Our target is the polymerase nucleotidyl transferase domain-containing protein from Nitrobacteraceae.

Here is its sequence: MTDVADIPLQTLIGKLRELAPALRAAGVKRLHIFGSRARGDARPDSDLDVLVETTSREEAPRFDYFKVLHLIEDHVGVRVQISMRDLLKPRMAERIADDLIEVF

And here is the starting minibinder: PLEEAFKEVIEELSEEERKELKEFLIKAYEEFKKRKSLRRIVNNIQAKALADGNKAFADFAEEFEDWVLGDGGRSVEEVLEELRKYIRLLN

This is the structural model for those sequences.
């Protein structure tokens, strides 16, 4: 991430959808965007907040945090913060519920 | 307390599982060394605990989070040294 351009939200969504097969292969069942970029009040240097629903222990392929992080950041070109749905605290879940944008 | 929690994890793992954990920790260490994000290393270890479903490792991951992000917090160098300890324990 060398020079931050103001990336339109629809471009970010499209880039993430391009990754869906690779992300599923890394244990991502669903992906949403939330936070400032989803609300439309992000700065150009704002992180991209993503919420992932991951495969469970009983499912394959197993979720691989760093593989997913690198896949997304390398493709979208902005810094990414990954939150995992199964570890999301109830208060935080309430705070982001109205921000969620389903990507896949 | 962290070292002892981690040793309890080791005791529950097969040789193959120990090898996989060592490989995971080496990658986590290198990513953390590069990015220096306390939140990301904590999230990565928690994600491993979730994926594996191992209770001892989940307990360790909770203690690690508390130690890294708790009152006062830890420096990047303290966390690097701690990760190196875990990797050494898996040799």
């Amino acid at each position: 991430m060398t020079d931050v351009a103001d990336i339109p939200l629809q471009t970010l969504i499209g880039k993430l959808r391009e990754l869906a097969p690779a992300l599923r292969a890394a244990g991502v069942k669903r992906l949403h965007i939330f936070g400032s970029r989803a609300r439309g009040d992000a700065r150009p240097d704002s992180d991209l907040d993503v919420l992932v629903e991951t495969t469970s222990r009983e499912e394959a392929p197993r979720f691989d945090y760093f593989k997913v992080l690198h896949l997304i950041e390398d493709h979208v070109g902005v810094r990414v913060q990954i939150s995992m749905r199964d570890l999301l605290k109830p208060r935080m879940a309430e705070r982001i519920a109205d921000d969620l944008i389903e990507v896949f | 307390p962290l070292e002892e929690a981690f040793k309890e994890v080791i005791e529950e793992l097969s040789e193959e599982e120990r090898k996989e954990l060592k490989e995971f920790l080496i990658k986590a260490y290198e990513e953390f060394k590069k990015r220096k994000s306390l939140r990301r290393i904590v999230n990565n270890i928690q994600a491993k605990a979730l994926a594996d479903g191992n209770k001892a490792f989940a307990d360790f991951a909770e203690e690690f989070e508390d130690w890294v992000l708790g009152d006062g917090g830890r420096s990047v160098e303290e966390v690097l040294e701690e990760l190196r300890k875990y990797i050494r324990l898996l040799n």

Every structure and outcome here is computed, with a prediction model's score for the interface deciding each comparison in place of an experiment.

## Candidate 1: N44M

We begin in the binder's third helix with N44M, and predicted binding is about the same. Asparagine and methionine both rest against the target's Tyr65 and Phe66. Elsewhere, the binder gains contacts with target Phe66 but loses others with Arg62, Phe63 and Tyr65, so the changes may simply cancel. The starting design remains the running best.

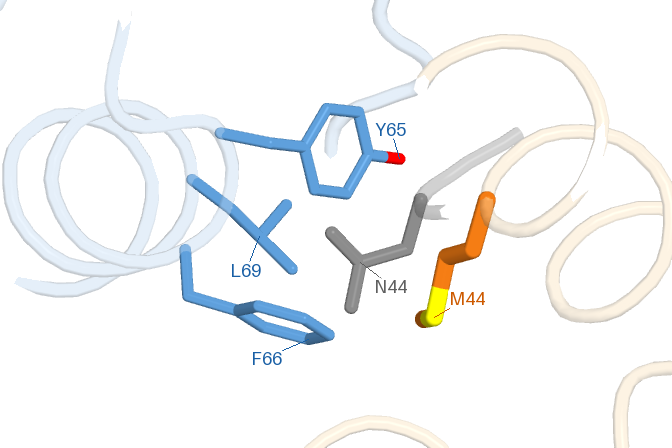
N44M is shown with the old side chain in gray, the new one in orange, and target Tyr65, Phe66 and Leu69 in blue. In every panel, a dashed line is a polar contact in that particular model; the text goes by what most predictions agree on, which may be fewer bonds.

## Candidate 2: D52Y

Farther along that helix comes D52Y, which is predicted to bind more weakly. The binder's Asp52 forms a salt bridge with target Arg62, whereas the tyrosine cannot be placed reliably. Losing the negative charge is a plausible cause, though we can say little about what the ring does instead. We keep the aspartate.

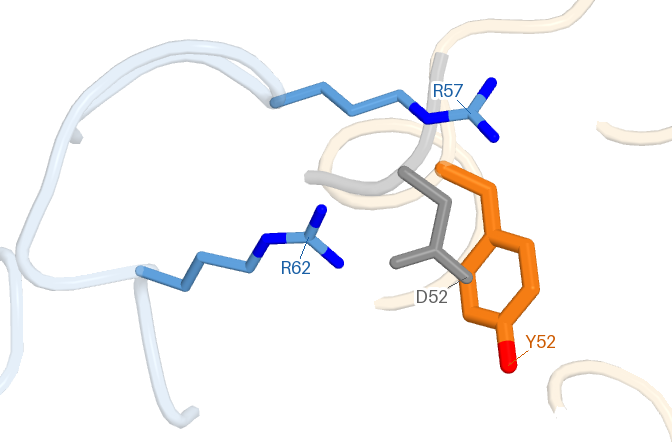
Here is D52Y with the target's Arg57 and Arg62.

## Candidate 3: R40F

With R40F, also in the third helix, the design is predicted to bind far more tightly. The arginine touches target Leu69, pairs with Glu73 and hydrogen bonds to the backbone of Val80, but it also sits near the positive charge of target Arg79. Phenylalanine lies against the target's Tyr65 and Leu69, and makes a backbone hydrogen bond to Gln81. The binder's Phe24 and Lys27 also reach target Phe66.

My reading is that this hydrophobic patch suits an aromatic ring, and that removing the repulsion helps offset the lost salt bridge. This candidate becomes the running best.

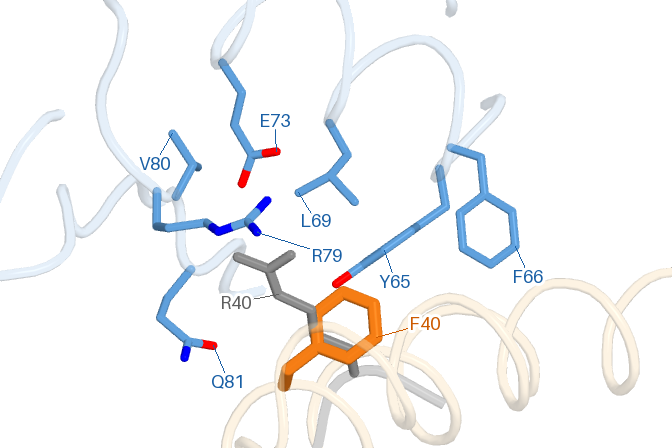
R40F appears among target Tyr65, Phe66, Leu69, Glu73, Arg79, Val80 and Gln81.

## Candidate 4: D52F

On that background we try D52F, and the result is far inferior by the score. Phenylalanine retains the aspartate's backbone hydrogen bond to target Arg57 but cannot form its salt bridge with Arg62. A new bridge from binder Glu17 to target Arg57 does not rescue it. Both aromatic replacements here lose ground, suggesting that these arginines prefer a small acidic neighbor to a bulky neutral one. Binder Asp52 stays.

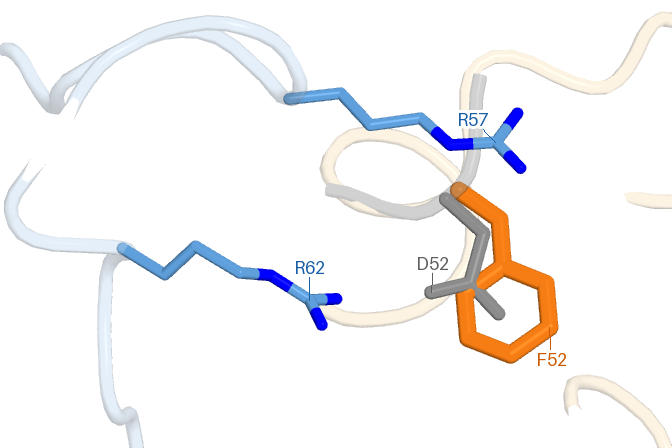
This view shows D52F beside target Arg57 and Arg62.

## Candidate 5: G53W

Next is G53W, in the loop after the third helix, and it is predicted to bind much more weakly. Glycine only grazes target Arg57, while tryptophan presses against it, and binder Glu20 loses its salt bridge to target Arg62. Perhaps the loop cannot house so large a ring without shifting its surroundings. More contact need not mean a better interface, and we leave this replacement behind.

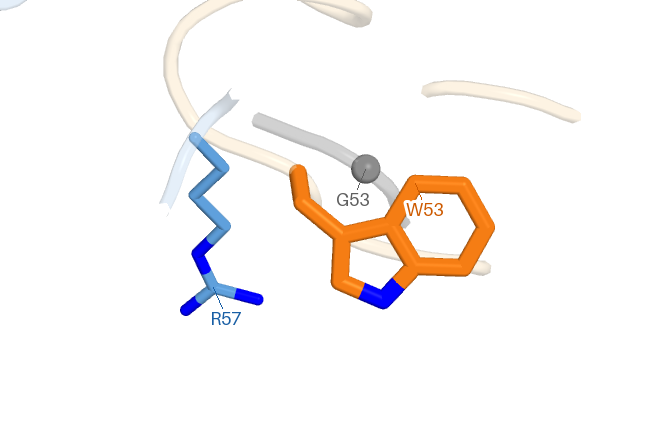
G53W is drawn with the target's Arg57.

## Candidate 6: A51T and G53Q

Now we combine A51T in the third helix with G53Q in the loop, and the pair scores about level with the running best. Both original residues just brush target Arg57. Threonine now meets target Phe63, and glutamine leans on Arg57. Target Arg62 loses both an attraction to binder Glu20 and a repulsion from binder Lys48.

So glycine is not indispensable at position 53, at least in this pairing. We cannot separate the two effects, and neither replacement is kept.

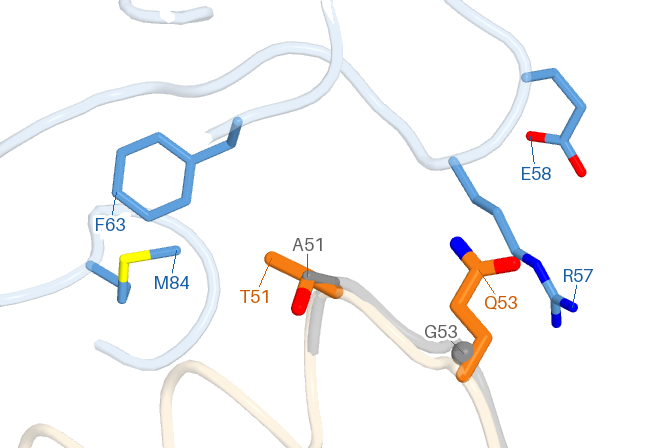
A51T and G53Q are shown with target Arg57, Glu58, Phe63 and Met84.

## Candidate 7: E65D

In the fourth helix, E65D leaves predicted binding essentially unchanged. The binder's Glu65 forms a salt bridge with target Lys89, while aspartate, one carbon shorter, finds no lasting partner. The bridge from binder Glu20 to target Arg62 goes too. Apparently neither contributes much, as is common for charge pairs that compete with water. The running best stands.

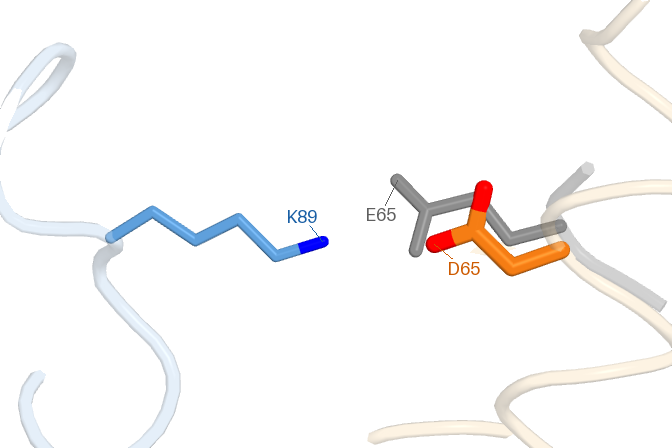
Here we see E65D and the target's Lys89.

## Candidate 8: F40Y

F40Y adds a hydroxyl to the ring in the third helix, and the candidate is far inferior by the score. Tyrosine still contacts target Tyr65 and Leu69, but the backbone hydrogen bond to Gln81 disappears. So do the hydrogen bonds from binder Ser37 to target Gln81 and from binder Glu31 to target His70. The hydroxyl needs room and a polar partner, and accommodating it may pull this region out of alignment. We stay with phenylalanine.

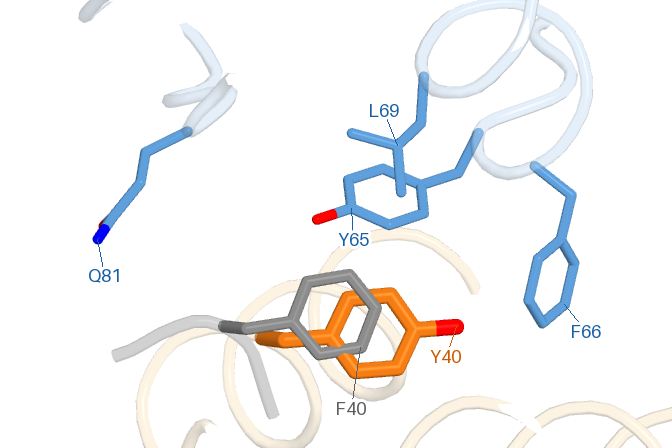
F40Y is pictured with target Tyr65, Phe66, Leu69 and Gln81.

## Candidate 9: A28T

Moving to the second helix, we make A28T, which is predicted to bind far more weakly. Alanine and threonine both make only glancing contact with target Phe66, so the direct contacts do not explain this. Among the changes elsewhere, binder Asn43 loses its hydrogen bond to target Gln81. Threonine is larger, branched and less comfortable in a helix, and may disturb the binder's own packing. Alanine is retained.

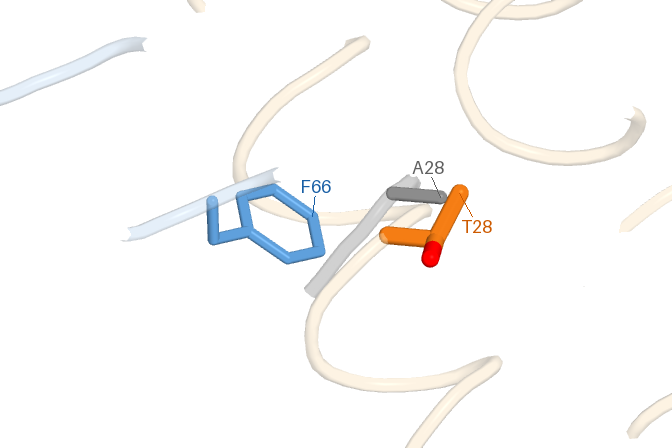
This close-up shows A28T with target Phe66.

## Candidate 10: N44A and N54R

Here N44A in the third helix comes with N54R in the following loop, and together they are predicted to bind more tightly. Binder Asn44 touches target Tyr65 and Phe66, whereas alanine touches only Tyr65. Around it, binder Phe24 gains contact with target Tyr65, and binder Ala28 and Phe40 settle against target Phe66. Binder Asn54 has no consistent partner, and the arginine replacing it sits near the like charge of target Arg57. Binder Asp52 also loses its bridge to target Arg62.

The smaller residue at 44 may let its neighbors close around the target's rings, but neither replacement is tested alone, so the credit belongs to the pair. Both enter the running best.

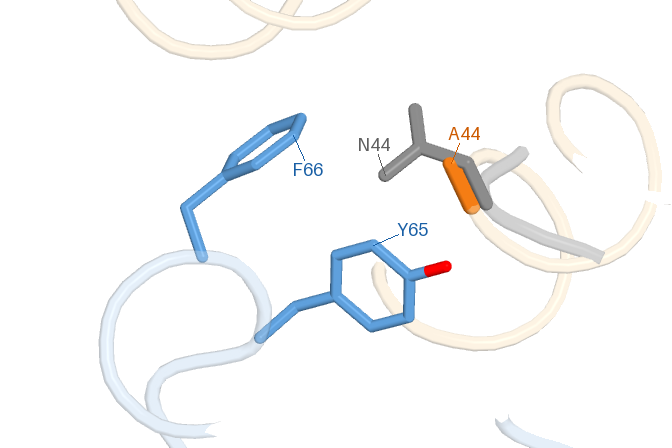
N44A is shown beside the target's Tyr65 and Phe66.

## Candidate 11: A47P

One helical turn past position 44, A47P proves far inferior by the score. Alanine sits against target Tyr65 and Met84, and proline keeps only Met84. The binder's Phe24, Phe40 and Gln46 also lose contact with target Tyr65, Phe66 and Leu87, respectively. Proline lacks the backbone hydrogen that a helix relies on, so a distorted helix could explain such scattered losses. We discard it.

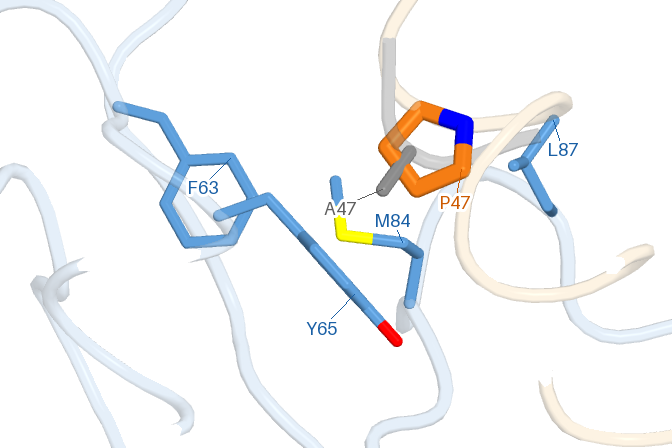
A47P appears with target Phe63, Tyr65, Met84 and Leu87.

## Candidate 12: Q46M

Next door, Q46M makes no appreciable difference to predicted binding. Glutamine and methionine both lie against target Leu87, while binder Glu20 loses its bridge to target Arg62. The two side chains have similar reach, and the more hydrophobic one seems to add little here. The running best keeps glutamine.

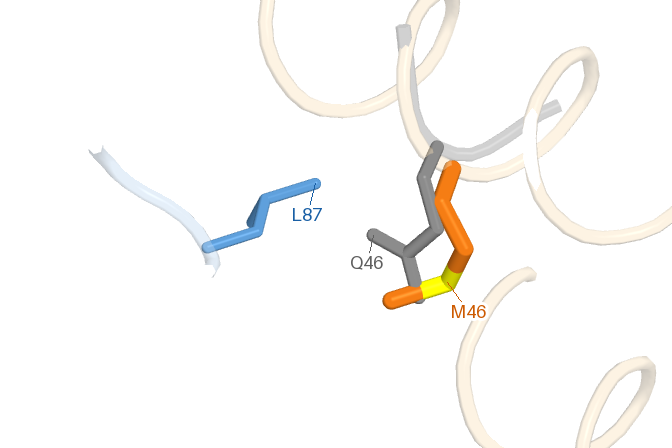
Here is Q46M alongside target Leu87.

## Candidate 13: A28Y

Back in the second helix, A28Y gives a design predicted to bind much more weakly. Tyrosine contacts target Phe66, as alanine now does, and binder Ala44 reaches that ring too. However, binder Lys27 comes away from it, and binder Phe24 leaves target Tyr65. Taken with the threonine result, this suggests that position 28 has little room to spare. It remains alanine.

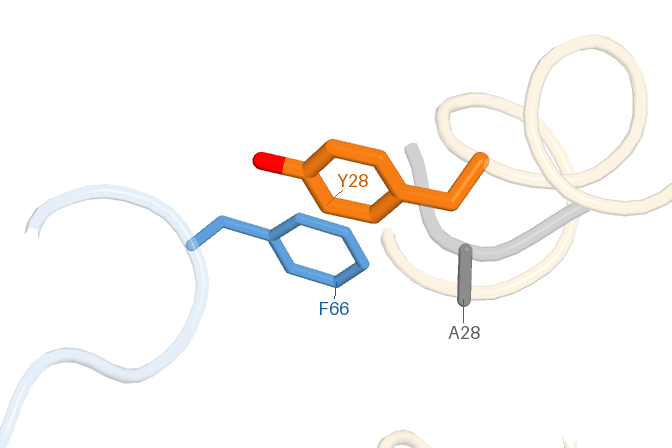
A28Y is drawn next to the target's Phe66.

## Candidate 14: R35T

In the same helix we try R35T, and by the score it is inferior. Arginine forms a salt bridge with target Glu73 while lying against the similarly charged Arg79. Threonine keeps the Arg79 contact without the repulsion, but gives up the bridge, and binder Glu31 now sits near the negative charge of target Glu73. A positive partner for Glu73 therefore seems worth its cost here, and the arginine stays.

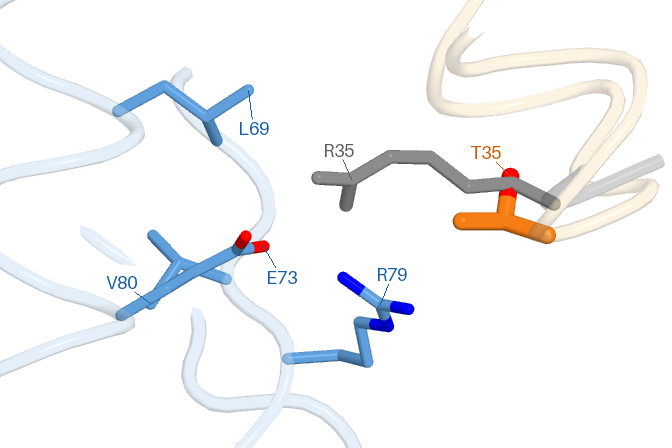
R35T is shown among target Leu69, Glu73, Arg79 and Val80.

## Candidate 15: A47G

A47G removes a methyl group from the third helix, and the candidate is superior by the score. Where alanine rests on target Tyr65 and Met84, glycine only skims them and Phe63. Farther along, binder Leu50 gains contact with target Thr54, binder Ala51 meets target Arg62, and binder Asp52 forms a salt bridge with target Arg57. Binder Glu20 loses its bridge to target Arg62.

Glycine usually costs a helix some stability, but here it may let the helix end settle closer to the target. This becomes the running best.

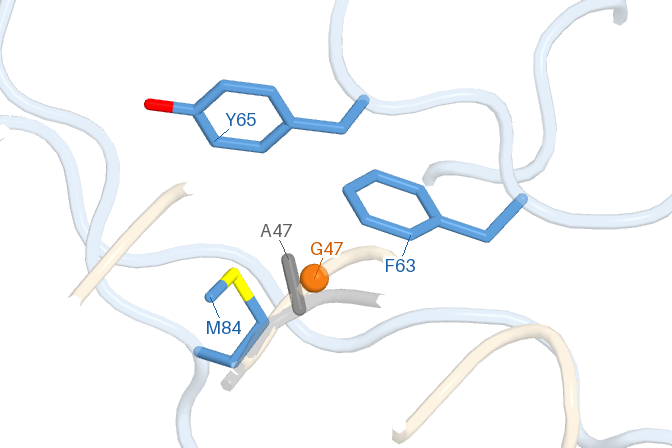
This view shows A47G with target Phe63, Tyr65 and Met84.

## Candidate 16: E17R

E17R reverses a charge in the second helix, and predicted binding holds roughly steady. Glutamate pairs with target Arg57, whereas arginine lands near the positive Arg62. Binder Phe40 gains contact with target Tyr65 as binder Phe24 loses it, and binder Leu50 and Asp52 lose their new interactions with target Thr54 and Arg57. These mostly unfavorable changes do not explain the even result. We keep glutamate.

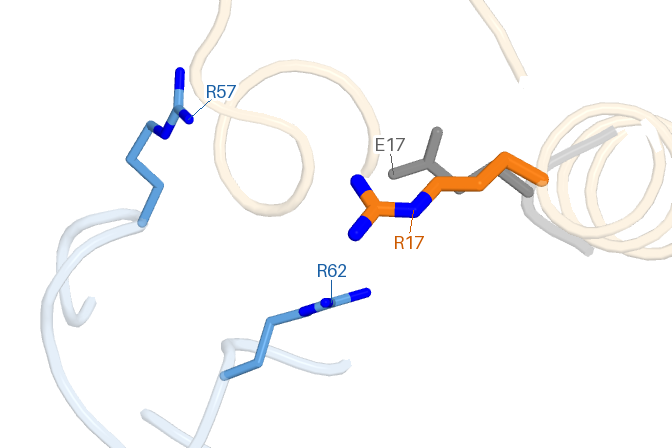
E17R is pictured with the target's Arg57 and Arg62.

## The overall best and what the predictions favor

The best design overall is candidate 15, which carries R40F, N44A, A47G and N54R and is predicted to bind far more tightly than the start.

Its sequence is: PLEEAFKEVIEELSEEERKELKEFLIKAYEEFKKRKSLRFIVNAIQGKALADGRKAFADFAEEFEDWVLGDGGRSVEEVLEELRKYIRLLN

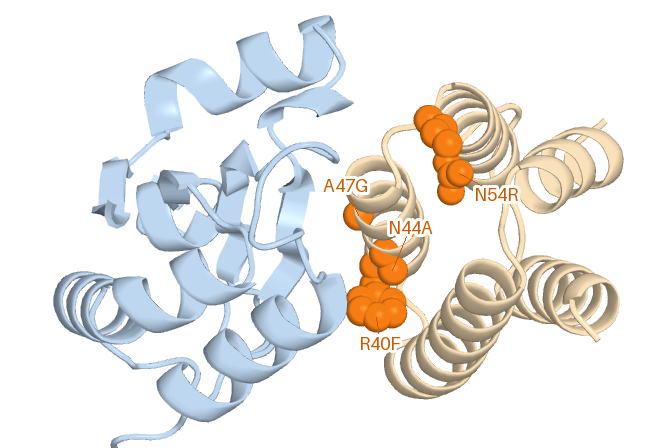
The whole final complex shows the target in pale blue, the binder in pale orange, and the side chains that differ from the start as orange spheres.

So what does this target want? The confidently modelled interface centers on its Tyr65, Phe66 and Leu69. The predictions favor covering that patch with phenylalanine at binder position 40, supported by binder Phe24 and by small residues nearby: alanine at 28, glycine at 47, and alanine at 44, the last tested only alongside arginine at 54. Binder Leu50 extends the packing to target Met84 and Leu87, while binder Ser37 and Asn43 hydrogen bond to target Gln81, though these three positions, like 24, are never varied.

Around that center, the predictions favor arginine at binder position 35, facing target Glu73, and aspartate at 52, near target Arg57 and Arg62. Binder positions 17, 46 and 65 tolerate the replacements we have seen. What the predictions tell us to avoid in the binder is arginine or tyrosine at 40, extra bulk at 28, proline at 47, an aromatic ring at 52 and tryptophan at 53.